Changes to a nanobody designed against an Hpt domain-containing protein

The target was an Hpt domain-containing protein from Lachnospiraceae: MTLQELYEKLGGNYEGILERFGKEERIQRFVLLFLKDDSYDLFLGEFEKQNISEAFRAIHTLKGVCMNLGFEALFAPVNEITEALRREDLQKGEEWKESLVSEYKRHIELIRKYERECHGC

The starting nanobody, numbered sequentially along the chain, was: QVQLVESGGGLVQAGGSLRLSCAASRSISDFFAMGWYRQAPGKQRELVADITISNATDYADSVKGRFTIARDNAKNTAYLQMNSLKPEDTAVYYCNANLLGESSSDLWGQGTQVTVSS

Folding the sequences together gives this model.
């Protein structure tokens, strides 16, 4: 699987990210680094505890990551939760949680498949 | 106009340690990633370590277990702790950064020389 094919399956913006970073190797390195990103797990843990301040900080970080990597499909629920928690609206945040979980798992599985098929990574 | 300024380079004996600093002229919470690259004479610039806004880290195989990258948002600084230094670590070390949401610009420092004597 190529990096472009990965982005097509993710529903991401490959052309925009290639213009931003200029080099596919660099995009590849940061995409694989996403597998080590802890902001999703931090968000879920703090959100389940209703710790709004820490949950907001974690999801806001994840939003920045999604923007920079062109993960548009994952960005959508991440952004909705970010704005909900900015307003301290836990109910609205909860409404988007399942969409976040589904998209995050899908992204992680596809990126792990890409990693296994990329021998020079 | 964002500037990156490296410091902490120098001459050190093999087995020794150095800590490189990269101070930014703006909040590093605006950066998606920061990293260190190095270039030895006659060689291509190579990645040493990266750290993202979410603290995910990656290292070149040649430095794993010896080098540690960190960032300190309060000081607008990234650090490279280099332990168990070897003569082959001799190079100019460059700080690199990527701004959040900006197209096609790497930011580079001027570099700091690290020399490891046997």

Every structure and effect reported here came from a computed prediction of the interface, not from measurement.

1. The first variant was F32L. The binder's F32, in CDR1, lay against target F21, F30, V65, N68 and L69. Benchmarked against the starting design, F32L ranked far lower for predicted binding and was dropped. No reliable docked arrangement emerged. Leucine is also hydrophobic, but it probably could not replace a broad, flat ring spanning this largely nonpolar patch.

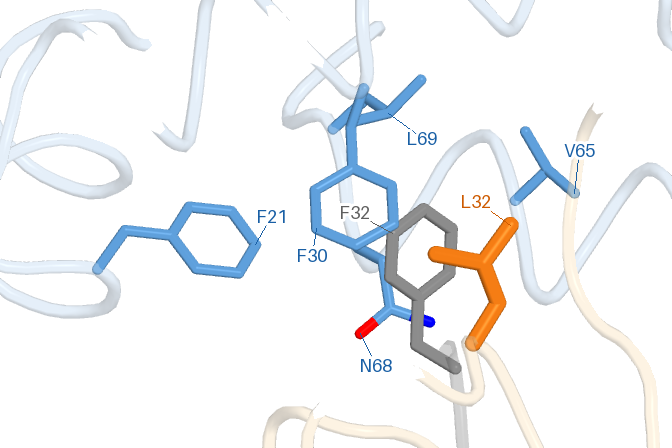
F32L, with the old side chain in gray, the new one in orange, and target F21, F30, V65, N68 and L69 in blue. These views use one predicted model apiece and draw its polar contacts as dashes; the description keeps to bonds found in a majority of the models.

2. N98L changed a CDR3 asparagine that hydrogen-bonded to target R26. Given this change, the binder was predicted to bind far better, and the variant became the working design. L98 nestled against target F21, R26 and F30, while binder L99 gained a backbone hydrogen bond to target N68. Covering two aromatic rings with a nonpolar side chain was apparently worth more than the hydrogen bond given up.

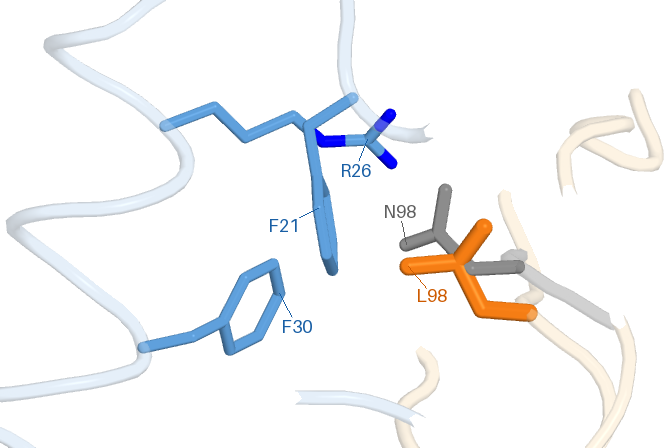
N98L beside target F21, R26 and F30.

3. G101N added a side chain to a CDR3 glycine whose backbone hydrogen-bonded to target N68. With it in place, the binder was expected to bind more loosely, so G101 stayed. The bond survived, but the backbone of binder L99 switched partners from target N68 to R20. Replacing the flexible glycine may have shifted the loop unfavorably in this design.

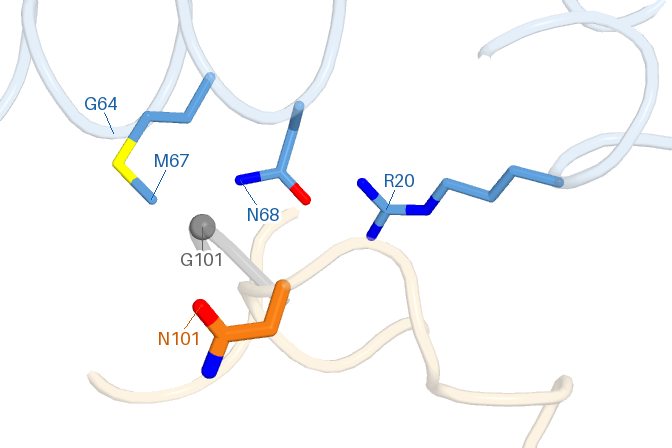
G101N with target R20, G64, M67 and N68.

4. A56Y enlarged a CDR2 alanine that rested against target K36. When introduced, it impaired predicted binding and was not kept. Y56 still touched K36 and added a hydrogen bond to its backbone, but binder D58 traded contact with target L33 for R29. The added bond evidently did not ensure a better fit, perhaps because the neighboring packing shifted.

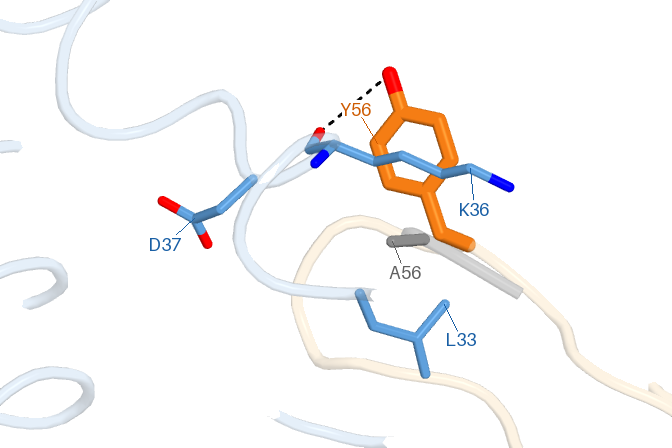
A56Y near target L33, K36 and D37.

5. L98Y revisited the CDR3 leucine that sat against target F21, R26 and F30. Modelled binding by this variant trailed far behind that of the working design, which kept L98. The tyrosine reached both rings and hydrogen-bonded to R26. However, binder D50 and T52 lost contact with target F30, and binder N96 lost its bond to R26. The site seemed to suit a compact nonpolar group, with the larger ring disturbing its neighbors.

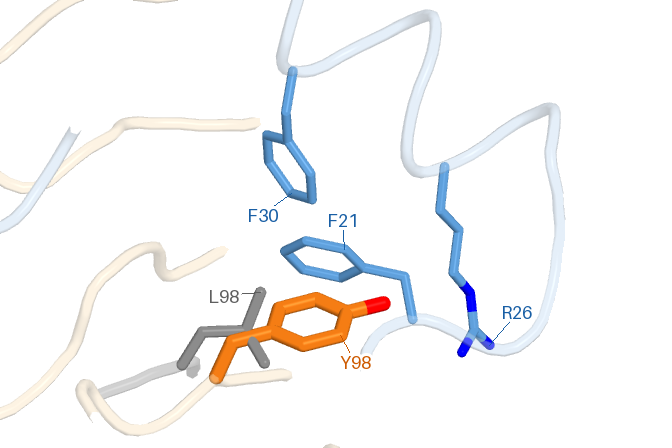
L98Y among target F21, R26 and F30.

6. A56S added a hydroxyl to the CDR2 alanine touching target K36. For predicted binding, the change was harmful, and it was discarded. S56 only grazed target L33, K36 and D37, and binder D58 again picked up contact with target R29. Since both a large and a small replacement fell short, alanine's plain methyl group may have fitted best against the lysine's hydrocarbon stem.

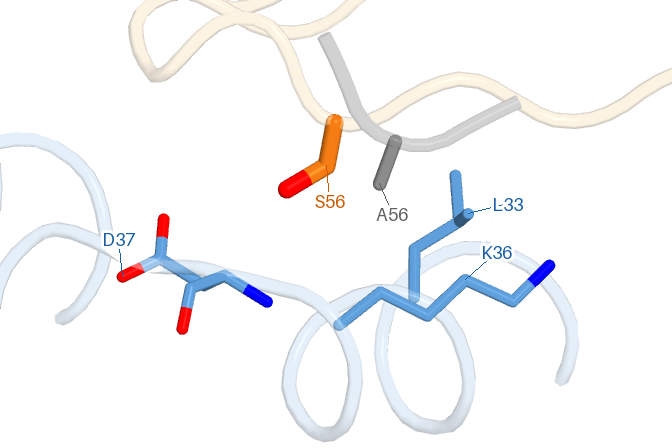
A56S near target L33, K36 and D37.

7. I53S replaced a CDR2 isoleucine that leaned on target T61. Compared with the working design, the variant ranked far lower for predicted binding and was set aside. S53 made no lasting contact, and binder F32 lost target V65, among other shifts. Serine was probably too small and polar to maintain the packing on this helix.

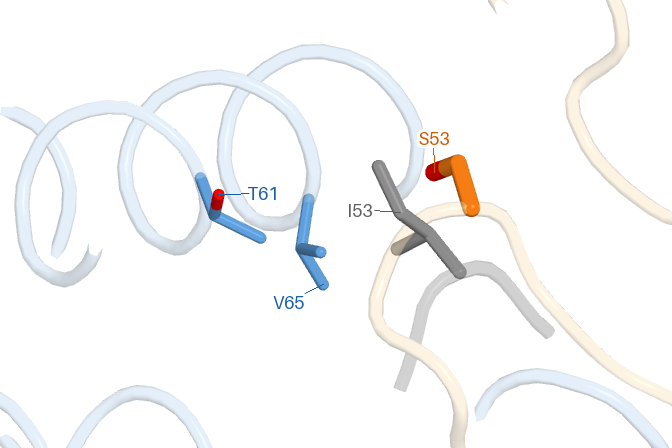
I53S with target T61 and V65.

8. F32I+D50Y changed two binder residues. F32 covered target F30, V65, N68 and L69, while D50, in CDR2, formed a salt bridge with target R29 and touched F30. With both changes, the binder was expected to bind far worse, and neither was kept. I32 reached only target F21 and N68, and Y50 lay against R29 and F30 without the charge pairing. Losing the ring at 32 was a plausible cause, given F32L, but the two effects could not be separated.

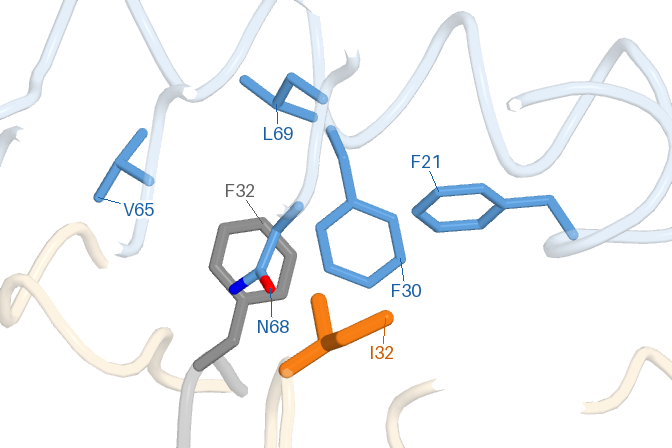
F32I from the paired variant, with target F21, F30, V65, N68 and L69.

9. T52M lengthened a CDR2 threonine that contacted target F30 and L33. Once it was in place, the binder was predicted to bind about as before, and the working design retained T52. Methionine touched the same two residues. The position seemed to tolerate a longer, more hydrophobic side chain without finding a use for the extra reach.

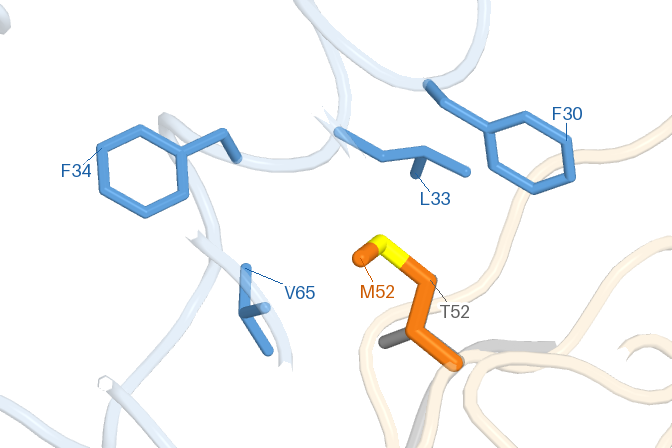
T52M with target F30, L33, F34 and V65.

10. F32Q put a polar amide in place of the CDR1 ring covering target F30, V65, N68 and L69. This change severely impaired predicted binding and was rejected. As with leucine, the binder found no dependable placement on the target. Neither aliphatic nor polar replacements had served here, suggesting that the patch needed phenylalanine's shape as well as its hydrophobicity.

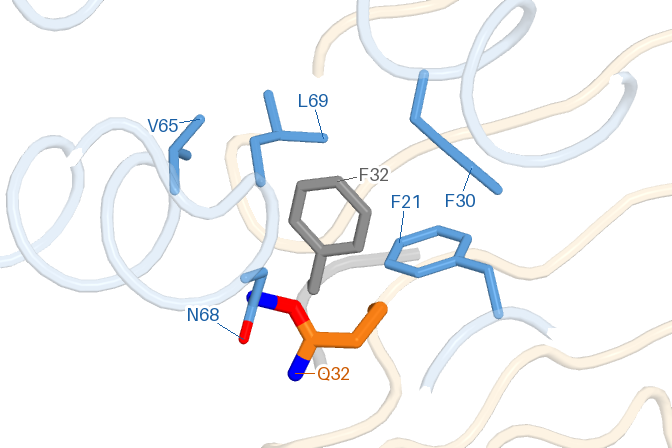
F32Q with target F21, F30, V65, N68 and L69.

11. S103N altered a CDR3 serine that touched target R20. Predicted binding by the variant surpassed that of the working design, so N103 was carried forward alongside L98. The asparagine kept the contact and added a hydrogen bond to R20. Its longer side chain likely brought a good acceptor, the amide oxygen, within reach of the arginine.

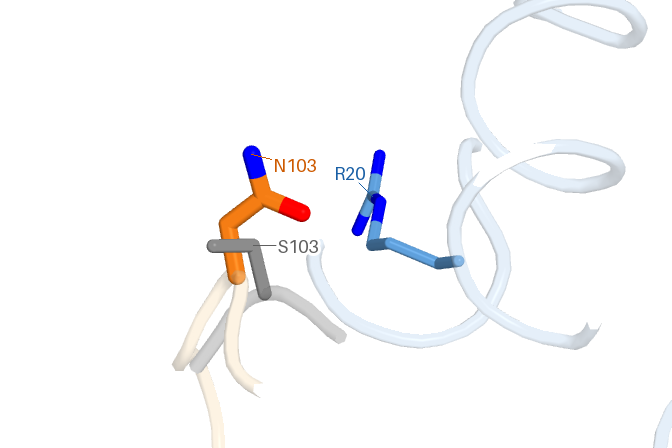
S103N beside target R20.

12. D50E added one methylene to the CDR2 aspartate that paired with target R29 and touched F30. The change was detrimental to modelled binding, and D50 remained. E50 preserved both interactions, though binder S54 lost a hydrogen bond to target D38. The local contacts did not explain the decline; the longer side chain may have nudged CDR2.

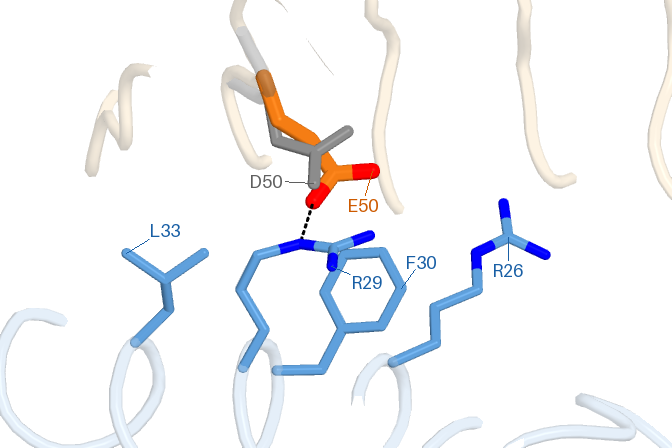
D50E with target R26, R29, F30 and L33.

13. L100T shortened a CDR3 leucine that lay over target G64 and V65. Set against the working design, it ranked far lower for predicted binding and was abandoned. T100 touched target N68 instead, while binder F32 lost target V65 and binder I53 lost target T61. A glycine leaves a shallow hollow on a helix, and leucine probably filled it in a way that the shorter, more polar threonine could not.

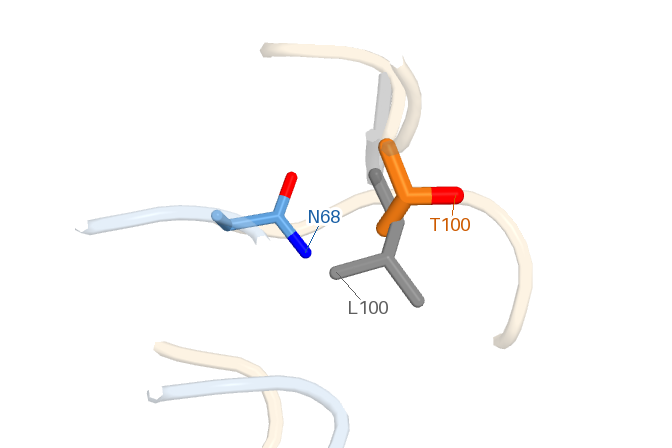
L100T with target N68, the old binder superimposed on the new pose.

14. D106W replaced a CDR3 aspartate that formed a salt bridge with target R26. Given tryptophan here, the binder was expected to bind far worse, so the aspartate stayed. W106 spread over target F21, R26 and F30, but the salt bridge was gone and binder L98 no longer touched F30. The large ring seemed to compete for a surface that L98 already served, while removing a charge partner for R26.

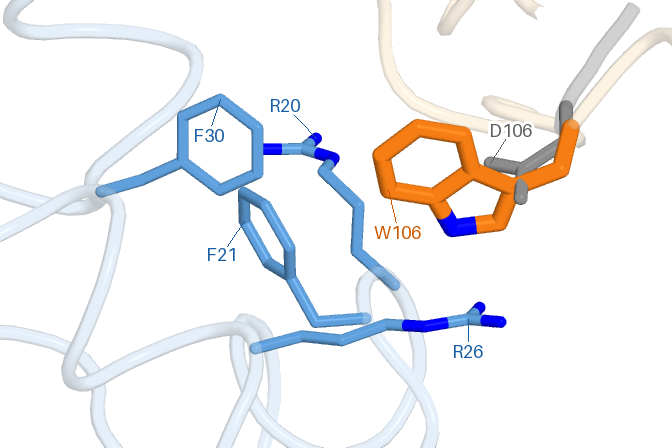
D106W with target R20, F21, R26 and F30.

15. L100F exchanged the CDR3 leucine on target G64 and V65 for an aromatic residue. With this change, the binder was predicted to hold the target far more loosely, and L100 was retained. F100 touched G64 and N68 but missed V65, and in CDR2, T52 and S54 lost contacts with target L33, D37 and D38. Together with L100T, this suggested that leucine's size and shape mattered more than hydrophobicity alone.

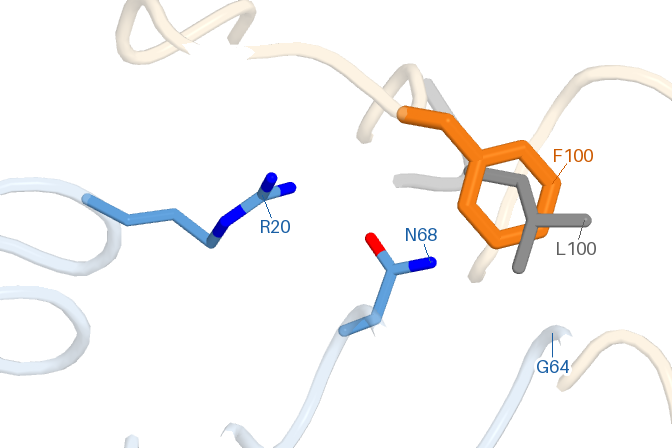
L100F with target R20, G64 and N68, the old binder overlaid on the new pose.

16. T57S removed a methyl group from a CDR2 threonine whose backbone hydrogen-bonded to target K36. When introduced, it weakened computed binding and was not adopted. The backbone bond persisted, but binder D50, T52 and S54 lost interactions with target F30, L33 and D38, respectively. Threonine's branched side chain may have helped indirectly, by holding CDR2 in shape.

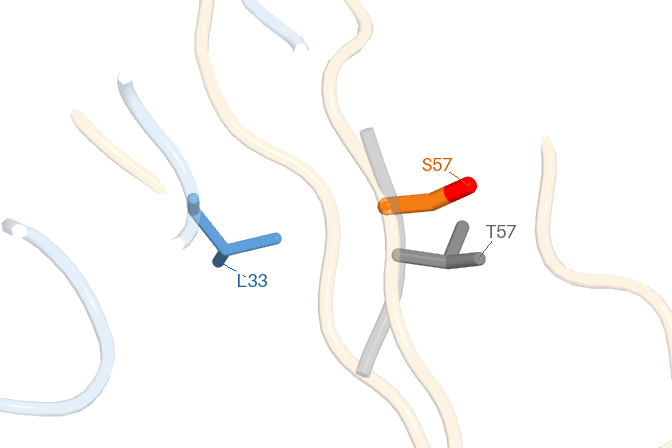
T57S near target L33.

17. I53V+S54R changed adjacent CDR2 residues. I53 leaned on target T61, while S54 touched target D37 and hydrogen-bonded to both D37 and D38. Predicted binding by this variant exceeded that of the working design, and both changes were carried forward. V53 kept the T61 contact that serine had lost. R54 lay against D37 and T61 and formed a salt bridge with D38. A positive charge beside two acidic residues offered a plausible explanation, although neither change was tested alone.

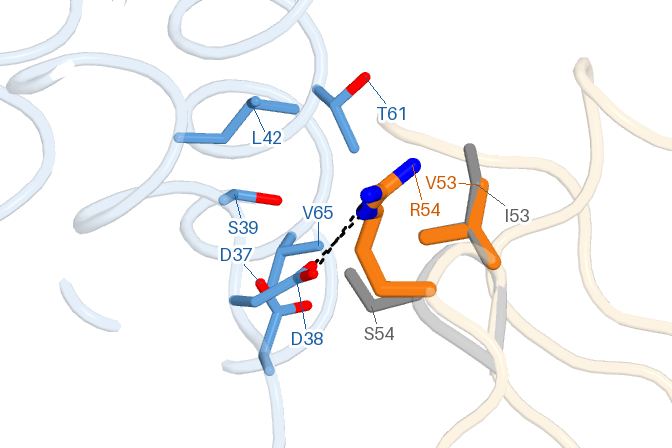
I53V+S54R with target D37, D38, S39, L42, T61 and V65.

18. D50V+G101N paired changes in CDR2 and CDR3. D50 made the salt bridge to target R29 and touched F30, and the G101 backbone hydrogen-bonded to target N68. For predicted binding, the pair was roughly neutral, and the working design stood. V50 kept only the F30 contact. N101 merely brushed target H60, G64 and M67, while the backbones of binder L100 and S104 gained bonds to target N68 and R20. The salt bridge thus appeared dispensable in this setting. G101N alone had been unfavorable in an earlier design, so the changes may have offset each other, but valine's own effect was not isolated.

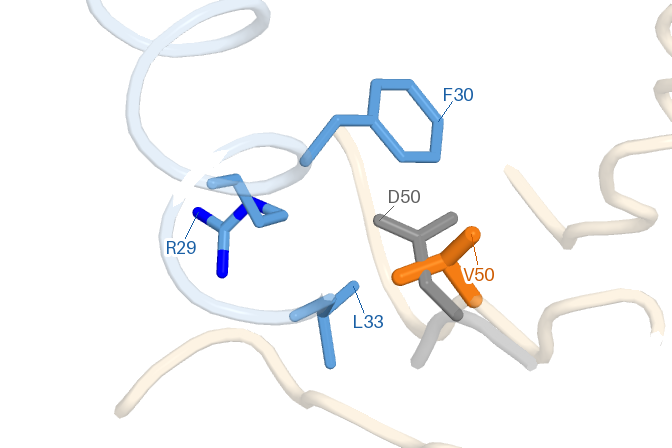
D50V from the paired variant, with target R29, F30 and L33.

19. R54G+S104P also altered both loops. Binder R54 touched target D37 and T61 and paired with D38, whereas S104, in CDR3, had no stable target contact. Benchmarked against the working design, the variant ranked lower for predicted binding and was dropped. G54 made a backbone-to-backbone hydrogen bond with D38, binder N55 also engaged D38, and P104 touched target R20. These gains may not have repaid the lost salt bridge, though proline could also have distorted CDR3, where L100 lost target V65.

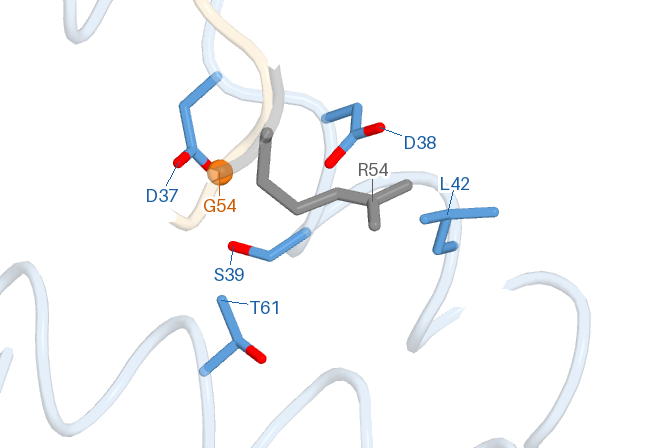
R54G from the paired variant, with target D37, D38, S39, L42 and T61.

The best design overall came from variant 17 and carried I53V+S54R+N98L+S103N. It was predicted to bind far better than the starting nanobody, with a confidently modelled interface.

Its sequence was: QVQLVESGGGLVQAGGSLRLSCAASRSISDFFAMGWYRQAPGKQRELVADITVRNATDYADSVKGRFTIARDNAKNTAYLQMNSLKPEDTAVYYCNALLLGENSSDLWGQGTQVTVSS

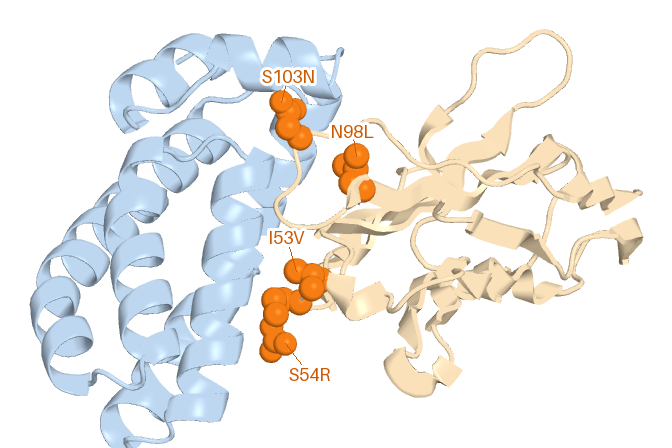
The final complex, with the target in pale blue, the binder in pale orange and the side chains that differ from the start as orange spheres.

The predictions favored a binder with closely fitted nonpolar side chains on the target's helices. These were phenylalanine at 32 over target F30, V65, N68 and L69, leucine at 98 against target F21 and F30, leucine at 100 over target G64 and V65, and valine or isoleucine at 53 on target T61. Around them, the favored design matched the target's charged residues: binder D106 and N96 met R26, N103 met R20, and R54, introduced together with V53, met D38. Binder D50 paired with target R29, although that salt bridge could be given up in one combination. Alanine at 56 and threonine at 57 were preferred beside target K36, and glycine at 101 was the safer choice beside target N68. Position 52 accepted threonine or methionine.

The predictions argued against removing the ring at binder position 32, placing small polar residues at 53 or 100, lengthening the acid at 50, and adding the bulky aromatics tried at 56, 98, 100 and 106. A new contact was not enough on its own, since several variants gained one while their neighbors lost others, and predicted binding fell.